# Editing a minibinder against an McjB C-terminal domain

The site posed a problem of mixed chemistry: an exposed strand edge with backbone groups available for hydrogen bonding lay among aromatic and aliphatic side chains, bordered by several basic residues and an aspartate. A binder had to cover the nonpolar surface while accommodating those polar groups. The target was a Sphingopyxis protein containing a microcin J25-processing protein McjB C-terminal domain; the sequence used may represent just one domain.

Target sequence: MTYQLRPGLSFGFIGERAVLLDLDINRYFLIKAEAAQALRDLIAGTVDAGTIRRLPRPGGRSLLVEGSNGFEPVEAALPGSSVLEAEARVSAHLPFHHALRAQLEASASLRILGIKRSIAAWRRARPVDVGRQLSIETADHARAFALRRADVPIQRSCVPDSLALMRLLWRKGLDADLYFGVRLDPFAAHCWVQAEDYLLSDPLANVLSFSPVFRL

Starting minibinder, 70 residues: MEKELEYESLASGKKYPIPASFELEYDGDIVKAYDPSENTNYYFRIKGDKLIFIARIKPGDIVFFLEEAD

Co-folded model of the target and the binder:
Amino acid sequence: MTYQLRPGLSFGFIGERAVLLDLDINRYFLIKAEAAQALRDLIAGTVDAGTIRRLPRPGGRSLLVEGSNGFEPVEAALPGSSVLEAEARVSAHLPFHHALRAQLEASASLRILGIKRSIAAWRRARPVDVGRQLSIETADHARAFALRRADVPIQRSCVPDSLALMRLLWRKGLDADLYFGVRLDPFAAHCWVQAEDYLLSDPLANVLSFSPVFRL
Amino acid sequence: MEKELEYESLASGKKYPIPASFELEYDGDIVKAYDPSENTNYYFRIKGDKLIFIARIKPGDIVFFLEEAD
């Protein structure tokens, strides 16, 4: 019998610990070092009753179901710089109403559908066979969004803003990775967009203390 | 009036003061503490006589609380 991570779950390691995101119930769960070691053993191929018994049951539900999709942690390239901090002209043009519409569409989706169904909707809209490497064009559009977003009279919010940026990139035939990440002490969560080791959505300092636990 | 509330980190157990300037709102076993100077909400779970820190969120952001996995 083979096991996989239950759909709707994702996780990442933070030192000897792990943090799980459960999109079915919209919760982060701290997994302490002993249980996190069981996850490492499982990933390494030690799939036995003892290892499975050491796994936590966050929210009263099993981490595993029968299947073959695996249980790999979320990892991201360590960001080294941000396209928003380079001294570069913003050459791409983004009209105000396009930035406003993208932000409102993301915000409305999150309010109406919730996060799980919004993630599913974004995944369905994602273009196929598009690379996620940094390009001059990707950096230009990320800068244009950051510039125009400053004019939008809506409180900044990392999840809808990152989803909006993803949509705008997709409309240009471009792609990137969207991550949710956490830090533990004190706890905070953040959402950002990254191509390779370049941040598209944030100054470098905003992301460096976060460890990824979810990738769109 | 001069007793400062404290919160405790779930990950480390370290204790931190809650500034008196924060605006508190209680809802069941959850305390929301609004920091007007940073426009930021802090969320704590009441556990006995302790406040356990579970989230730091800007208003309007999606709220995902941190819980301990058992």
């Amino acid at each position: 019998m083979t096991y996989q991570l239950r759909p709707g779950l994702s996780f990442g390691f933070i030192g000897e610990r792990a943090v799980l995101l459960d999109l079915d119930i919209n919760r982060y769960f701290l997994i302490k070092a002993e249980a996190a070691q069981a996850l490492r053993d499982l990933i390494a191929g030690t799939v036995d009753a003892g290892t499975i018994r050491r796994l936590p049951r966050p929210g009263g539900r099993s981490l595993l179901v029968e299947g073959s999709n695996g249980f790999e942690p979320v990892e991201a390239a360590l960001p080294g710089s941000s396209v928003l901090e380079a001294e570069a002209r913003v050459s791409a043009h983004l009209p105000f109403h396009h930035a406003l519409r993208a932000q409102l569409e993301a915000s409305a989706s999150l309010r109406i559908l919730g996060i799980k169904r919004s993630i599913a909707a974004w995944r369905r809209a994602r273009p196929v066979d598009v690379g996620r490497q940094l390009s001059i064009e990707t950096a230009d559009h990320a800068r244009a969004f950051a510039l125009r977003r400053a004019d939008v009279p809506i409180q900044r919010s990392c999840v809808p803003d990152s989803l909006a940026l993803m949509r705008l990139l997709w409309r240009k035939g471009l792609d990137a990775d969207l991550y949710f990440g956490v830090r533990l002490d004190p706890f905070a969560a953040h959402c950002w967009v990254q191509a390779e080791d370049y941040l598209l959505s944030d100054p470098l300092a905003n992301v460096l203390s976060f460890s990824p636990v979810f990738r769109l | 009036m001069e007793k400062e509330l404290e919160y405790e980190s779930l990950a480390s157990g370290k204790k931190y003061p809650i500034p008196a300037s924060f605006e508190l709102e209680y809802d069941g076993d959850i305390v929301k503490a609004y920091d007007p100077s940073e426009n930021t909400n802090y969320y704590f779970r009441i556990k006995g006589d302790k406040l356990i820190f579970i989230a730091r969120i800007k208003p309007g952001d999606i709220v995902f609380f941190l819980e301990e996995a058992d």

All structures and binding outcomes here were predicted, with no affinity measurements behind them.

In the starting model, binder F65, E67 and A69 paired through their backbones with the target strand carrying Y28 and L30, while binder I62, F64 and L66 covered nearby hydrophobic residues. Binder S9, A11, S12 and F53 met the target loop running from L184 to F187. This sequence was the first working design, the best so far against which each step was compared.

## 1. F53->L

F53->L was expected to enhance affinity greatly. In the binder's sixth strand, leucine lay against target P186 and F187, as phenylalanine had. Elsewhere, binder S9 gained a hydrogen bond to the target L184 backbone, binder Y16 reached target P186, and binder F64 reached target F180. The smaller hydrophobic side chain may have let the surrounding surfaces settle closer. The edit entered the working design.

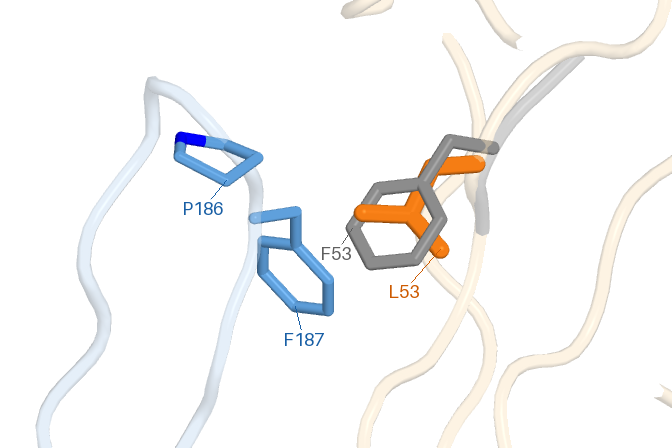
F53->L beside target P186 and F187, with the old side chain in gray, the new one in orange and target residues in blue. Only one of the repeated predictions is pictured each time, with dashes for its possible hydrogen bonds; a bond that most other predictions lack is treated as absent in the text.

## 2. R56->S

R56->S was predicted to be neutral. The arginine, also in the sixth strand, had placed a positive charge near target R183; serine only grazed target F187, A188 and A189. Removing the like charge was apparently not enough on its own, and the edit was not kept.

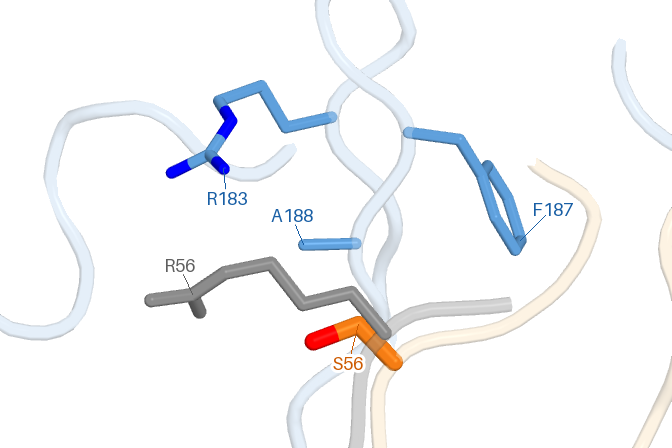
R56->S near target R183, F187 and A188.

## 3. S9->V/D61->R/F65->D

With S9->V/D61->R/F65->D, the design came out far behind in the prediction. Previously, binder S9 had hydrogen-bonded to target L184 and D185, binder D61 had bonded to target S157, and binder F65 had rested on target R27 while pairing with target Y28. The variant could not be placed reliably, so its contacts were unknown. Valine lacks serine's hydroxyl and arginine reverses the charge at 61, but no single edit could be blamed.

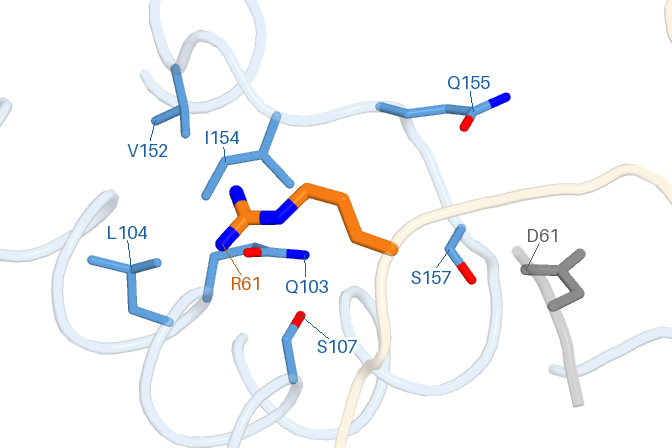
D61->R, with the variant laid onto the earlier design's pose, near target residues including S107, Q155 and S157.

## 4. S9->K/D61->L/E68->N

S9->K/D61->L/E68->N gave a much poorer predicted binder. It replaced the same two hydrogen-bonding side chains, along with the binder glutamate that formed a salt bridge with target K32. Again, no dependable binding geometry emerged. The two steps together suggested that binder S9, D61 or both mattered, although neither was edited alone. Both variants were set aside.

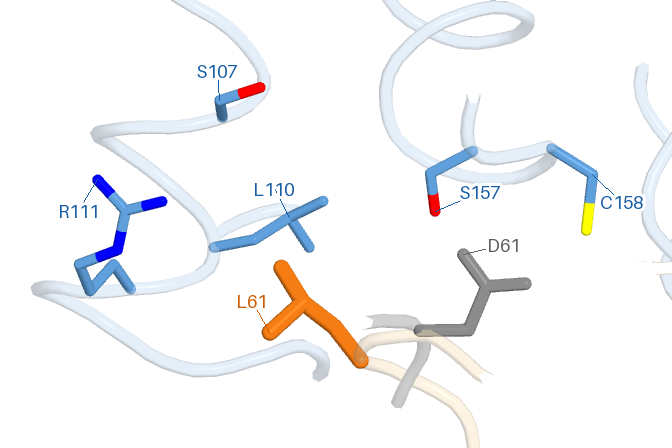
D61->L among target S107, L110, R111, S157 and C158.

## 5. Y16->K

The modelled interface deteriorated with Y16->K. Tyrosine in the binder's second strand had leaned on target P186, which lysine scarcely reached, and binder L10 also lost contact with target L30. An aromatic face probably suited the proline ring better than a flexible, charged chain did. Tyrosine stayed.

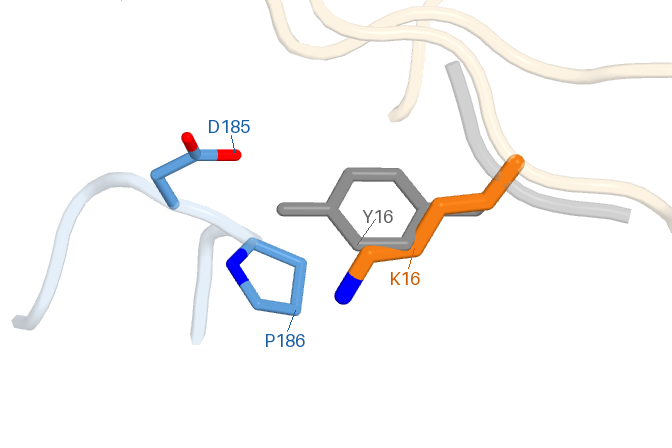
Y16->K beside target D185 and P186.

## 6. A55->L

A55->L was predicted to be strongly deleterious. Alanine in the sixth strand had only brushed target F187, whereas leucine pressed against it, and binder R56, G60 and D61 gained contacts with target F187, S157 and C158, respectively. However, binder L10, Y16 and F64 lost their respective contacts with target L30, P186 and F180. The added bulk may have shifted the binder, gaining local packing at the expense of the wider fit. Alanine was retained.

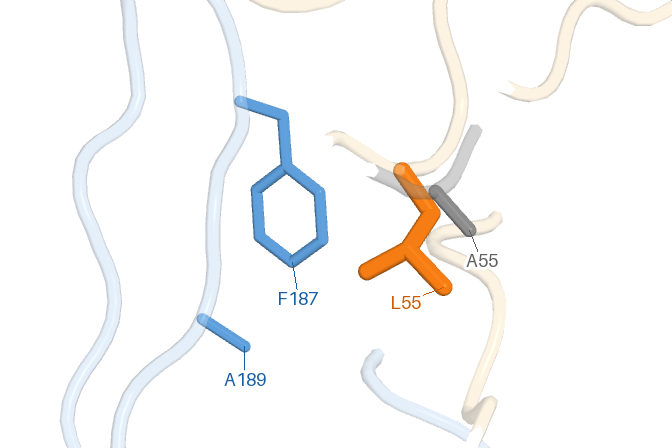
A55->L near target F187 and A189.

## 7. N41->T/R56->Q/E68->D

N41->T/R56->Q/E68->D came out ahead in the prediction. Glutamine at 56 removed the like charge near target R183 and hydrogen-bonded to the target F187 backbone, while binder P59 gained contact with target Q155. Aspartate at 68 preserved the salt bridge to target K32, and binder position 41, in the fifth strand, had no persistent target contact before or after. Since serine at 56 had been neutral, glutamine's new bond was a plausible contributor, though it was not isolated. All three edits were carried forward.

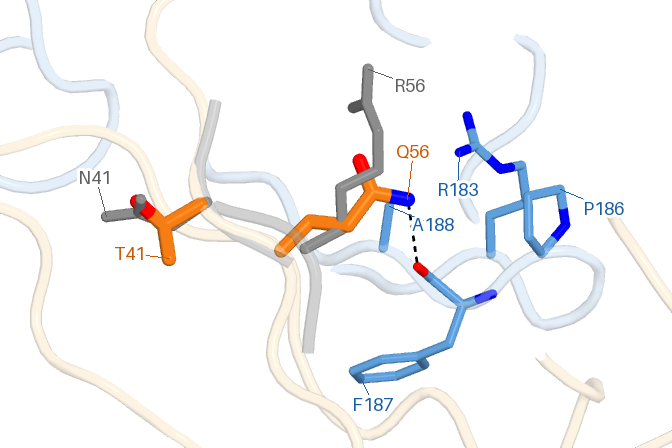
R56->Q and N41->T, shown with target R183, P186, F187 and A188.

## 8. I54->M/F64->S/D70->E

I54->M/F64->S/D70->E was expected to reduce affinity. From a binder loop, F64 had nestled among target L21, L23, N26, Y28, I115 and F180. Serine still touched target Y28, and both it and the binder V63 backbone hydrogen-bonded to target N26, but most of the nonpolar packing disappeared. Binder positions 54 and 70 made only glancing contacts in either form, so losing the ring seemed the likeliest cause. The working design was unchanged.

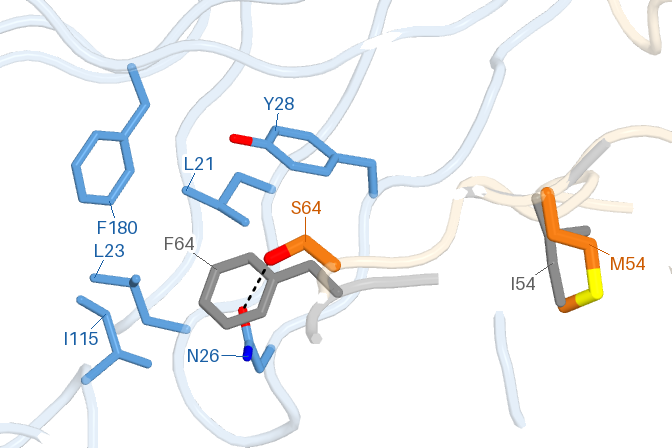
F64->S and I54->M, shown with target L21, L23, N26, Y28, I115 and F180.

## 9. S12->R

After S12->R, the modelled interface deteriorated sharply. The binder loop serine had hydrogen-bonded to target D185. Arginine might have seemed a natural partner for that aspartate, but it lost the bond and sat near the positive charge of target R17. Binder Y7 also left target P186, although binder Q56 gained contact with target A188. Repulsion and bulk probably both contributed, and the edit was dropped.

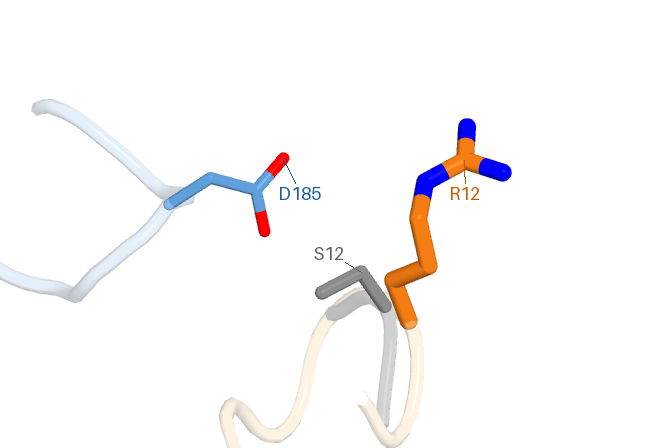
S12->R beside target D185.

## 10. I57->A

I57->A produced a better predicted binder. Neither side chain at this sixth-strand position made lasting contact with the target. Binder Q56 gained packing against target A188, while binder F64 lost its contact with target F180. These shifts did not clearly explain the gain. The edit joined the working design.

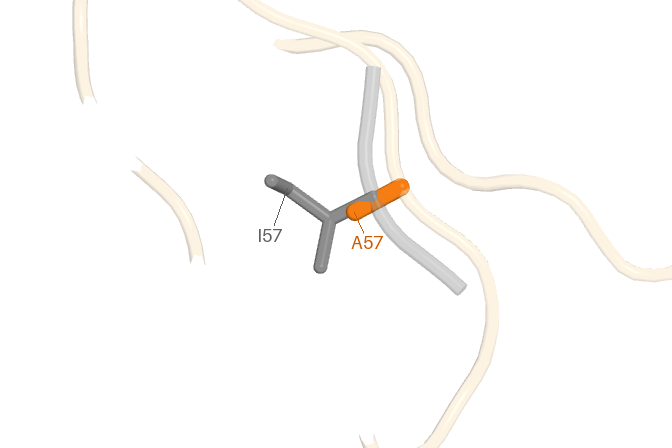
I57->A, with no target residue close enough to be drawn.

## 11. E6->P/A55->S/D68->E

E6->P/A55->S/D68->E came out behind in the prediction. The contacts offered no explanation: binder position 6 still had no steady partner, position 55 still skimmed target F187, and position 68 still formed a salt bridge with target K32. Proline, which lacks a backbone NH, may have disturbed the binder's first strand, but the other edits could also have contributed. None was kept.

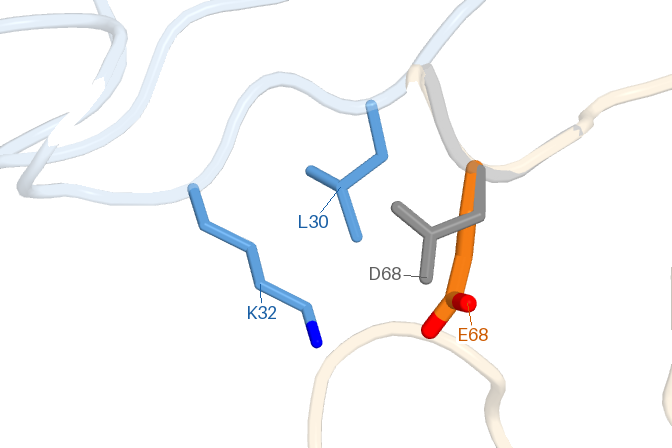
D68->E near target L30 and K32.

## 12. S12->T

Predicted binding was essentially unchanged by S12->T. Threonine preserved the hydrogen bond to target D185 and added packing there, while binder Y16 traded its contact with target P186 for packing and a hydrogen bond at target D185. Taken with step 9, this suggested that a small hydroxyl-bearing side chain suited the position. The working design kept serine.

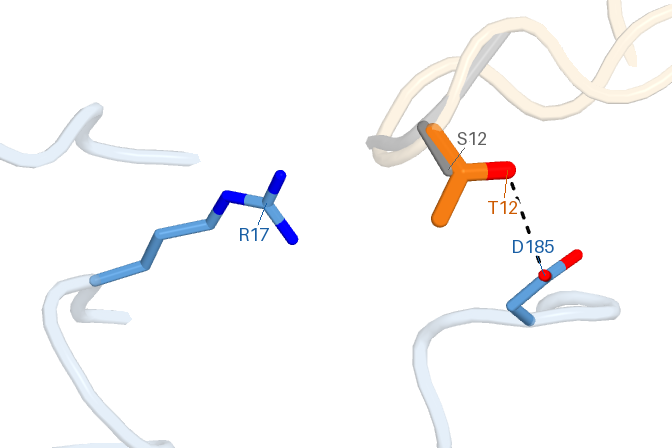
S12->T near target R17 and D185.

## 13. I54->F/P59->L/F65->A

The combination I54->F/P59->L/F65->A was predicted to be deleterious. Leucine at loop position 59 lost proline's contact with target Q155, and position 54 remained at the fringe of target F187. Alanine at 65 kept the backbone pairing with target Y28 and touched target R27. Binder I62 lost target V159 and binder F64 lost target L23 and I115, while they gained target N26 and F180, respectively. Binder N39 also formed a hydrogen bond to target Q155. The edits may together have reshaped the loop and loosened its hydrophobic anchors. They were discarded.

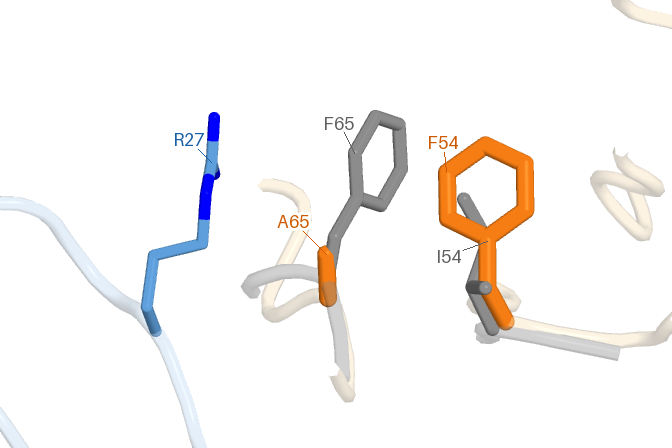
F65->A and I54->F, shown with target R27.

## 14. A55->K/L66->M/D68->G

A55->K/L66->M/D68->G was expected to reduce affinity greatly. In the binder's seventh strand, L66 had contacted target Y28, F29, L30 and F187; methionine retained only F187. Glycine at 68 removed the salt bridge to target K32, and lysine at 55 found no stable partner. Binder L53 also came away from target P186 and F187, and binder Q56 lost its bond to the target backbone, though binder Y16 gained one to target D185. Losses along both the target strand and loop probably accounted for the result, with each edit's share unresolved. The working design stood.

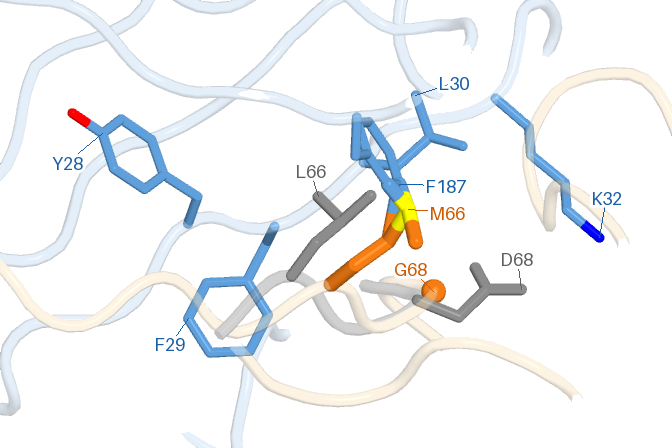
L66->M and D68->G beside target Y28, F29, L30, K32 and F187.

## 15. A69->S

A69->S came out level in the prediction. Near the binder's C terminus, serine kept alanine's backbone pairing with target L30 and its packing against target I31 and P56. It added a hydrogen bond to the target L30 backbone, which perhaps only repaid the cost of taking a hydroxyl out of water. The edit was not adopted.

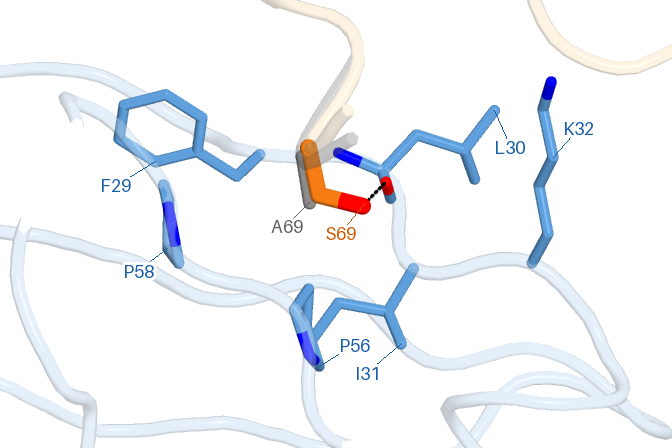
A69->S among target F29, L30, I31, K32, P56 and P58.

## The final design

The best design overall was the working design from step 10, carrying N41->T/F53->L/R56->Q/I57->A/E68->D. It was a far better predicted binder than the start, and its interface was modelled with confidence.

Final sequence: MEKELEYESLASGKKYPIPASFELEYDGDIVKAYDPSENTTYYFRIKGDKLILIAQAKPGDIVFFLEDAD

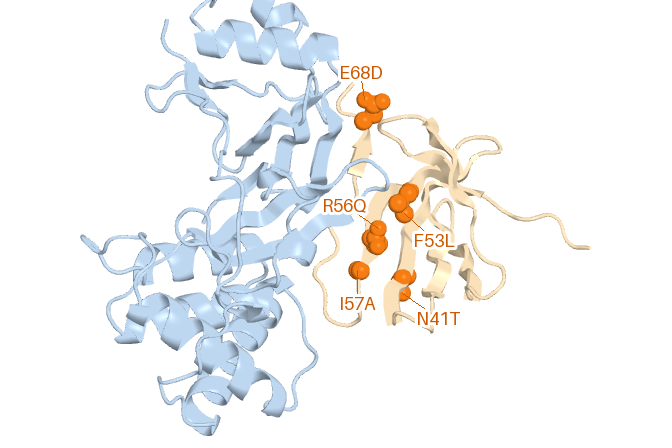
The whole final complex, with the target in pale blue, the binder in pale orange and side chains that differ from the start as orange spheres.

## What this target wanted from a binder

Along the target strand, the predictions favored designs that paired the backbones of binder positions 65, 67 and 69 with target Y28 and L30. Hydrophobic binder residues I62, F64 and L66 anchored this segment, and acids at 67 and 68 met target R27 and K32. Nearby, binder P59 touched target Q155 and binder D61 hydrogen-bonded to target S157.

Around target P186 and F187, the predictions favored a binder with leucine over phenylalanine at 53, tyrosine over lysine at 16, and a small alanine at 55. Small hydroxyl-bearing residues at binder positions 9 and 12 served target D185, and glutamine at 56 reached the target backbone. Alanine was preferred to isoleucine at 57, for reasons the contacts left unclear.

The predictions disfavored leucine's bulk at binder position 55 and arginine at 12, close to target R17. They also disfavored combinations that removed binder F64, L66 or the polar side chains of S9 and D61, although those edits were never isolated. Extra contacts did not reliably improve predicted binding, particularly when they displaced existing ones.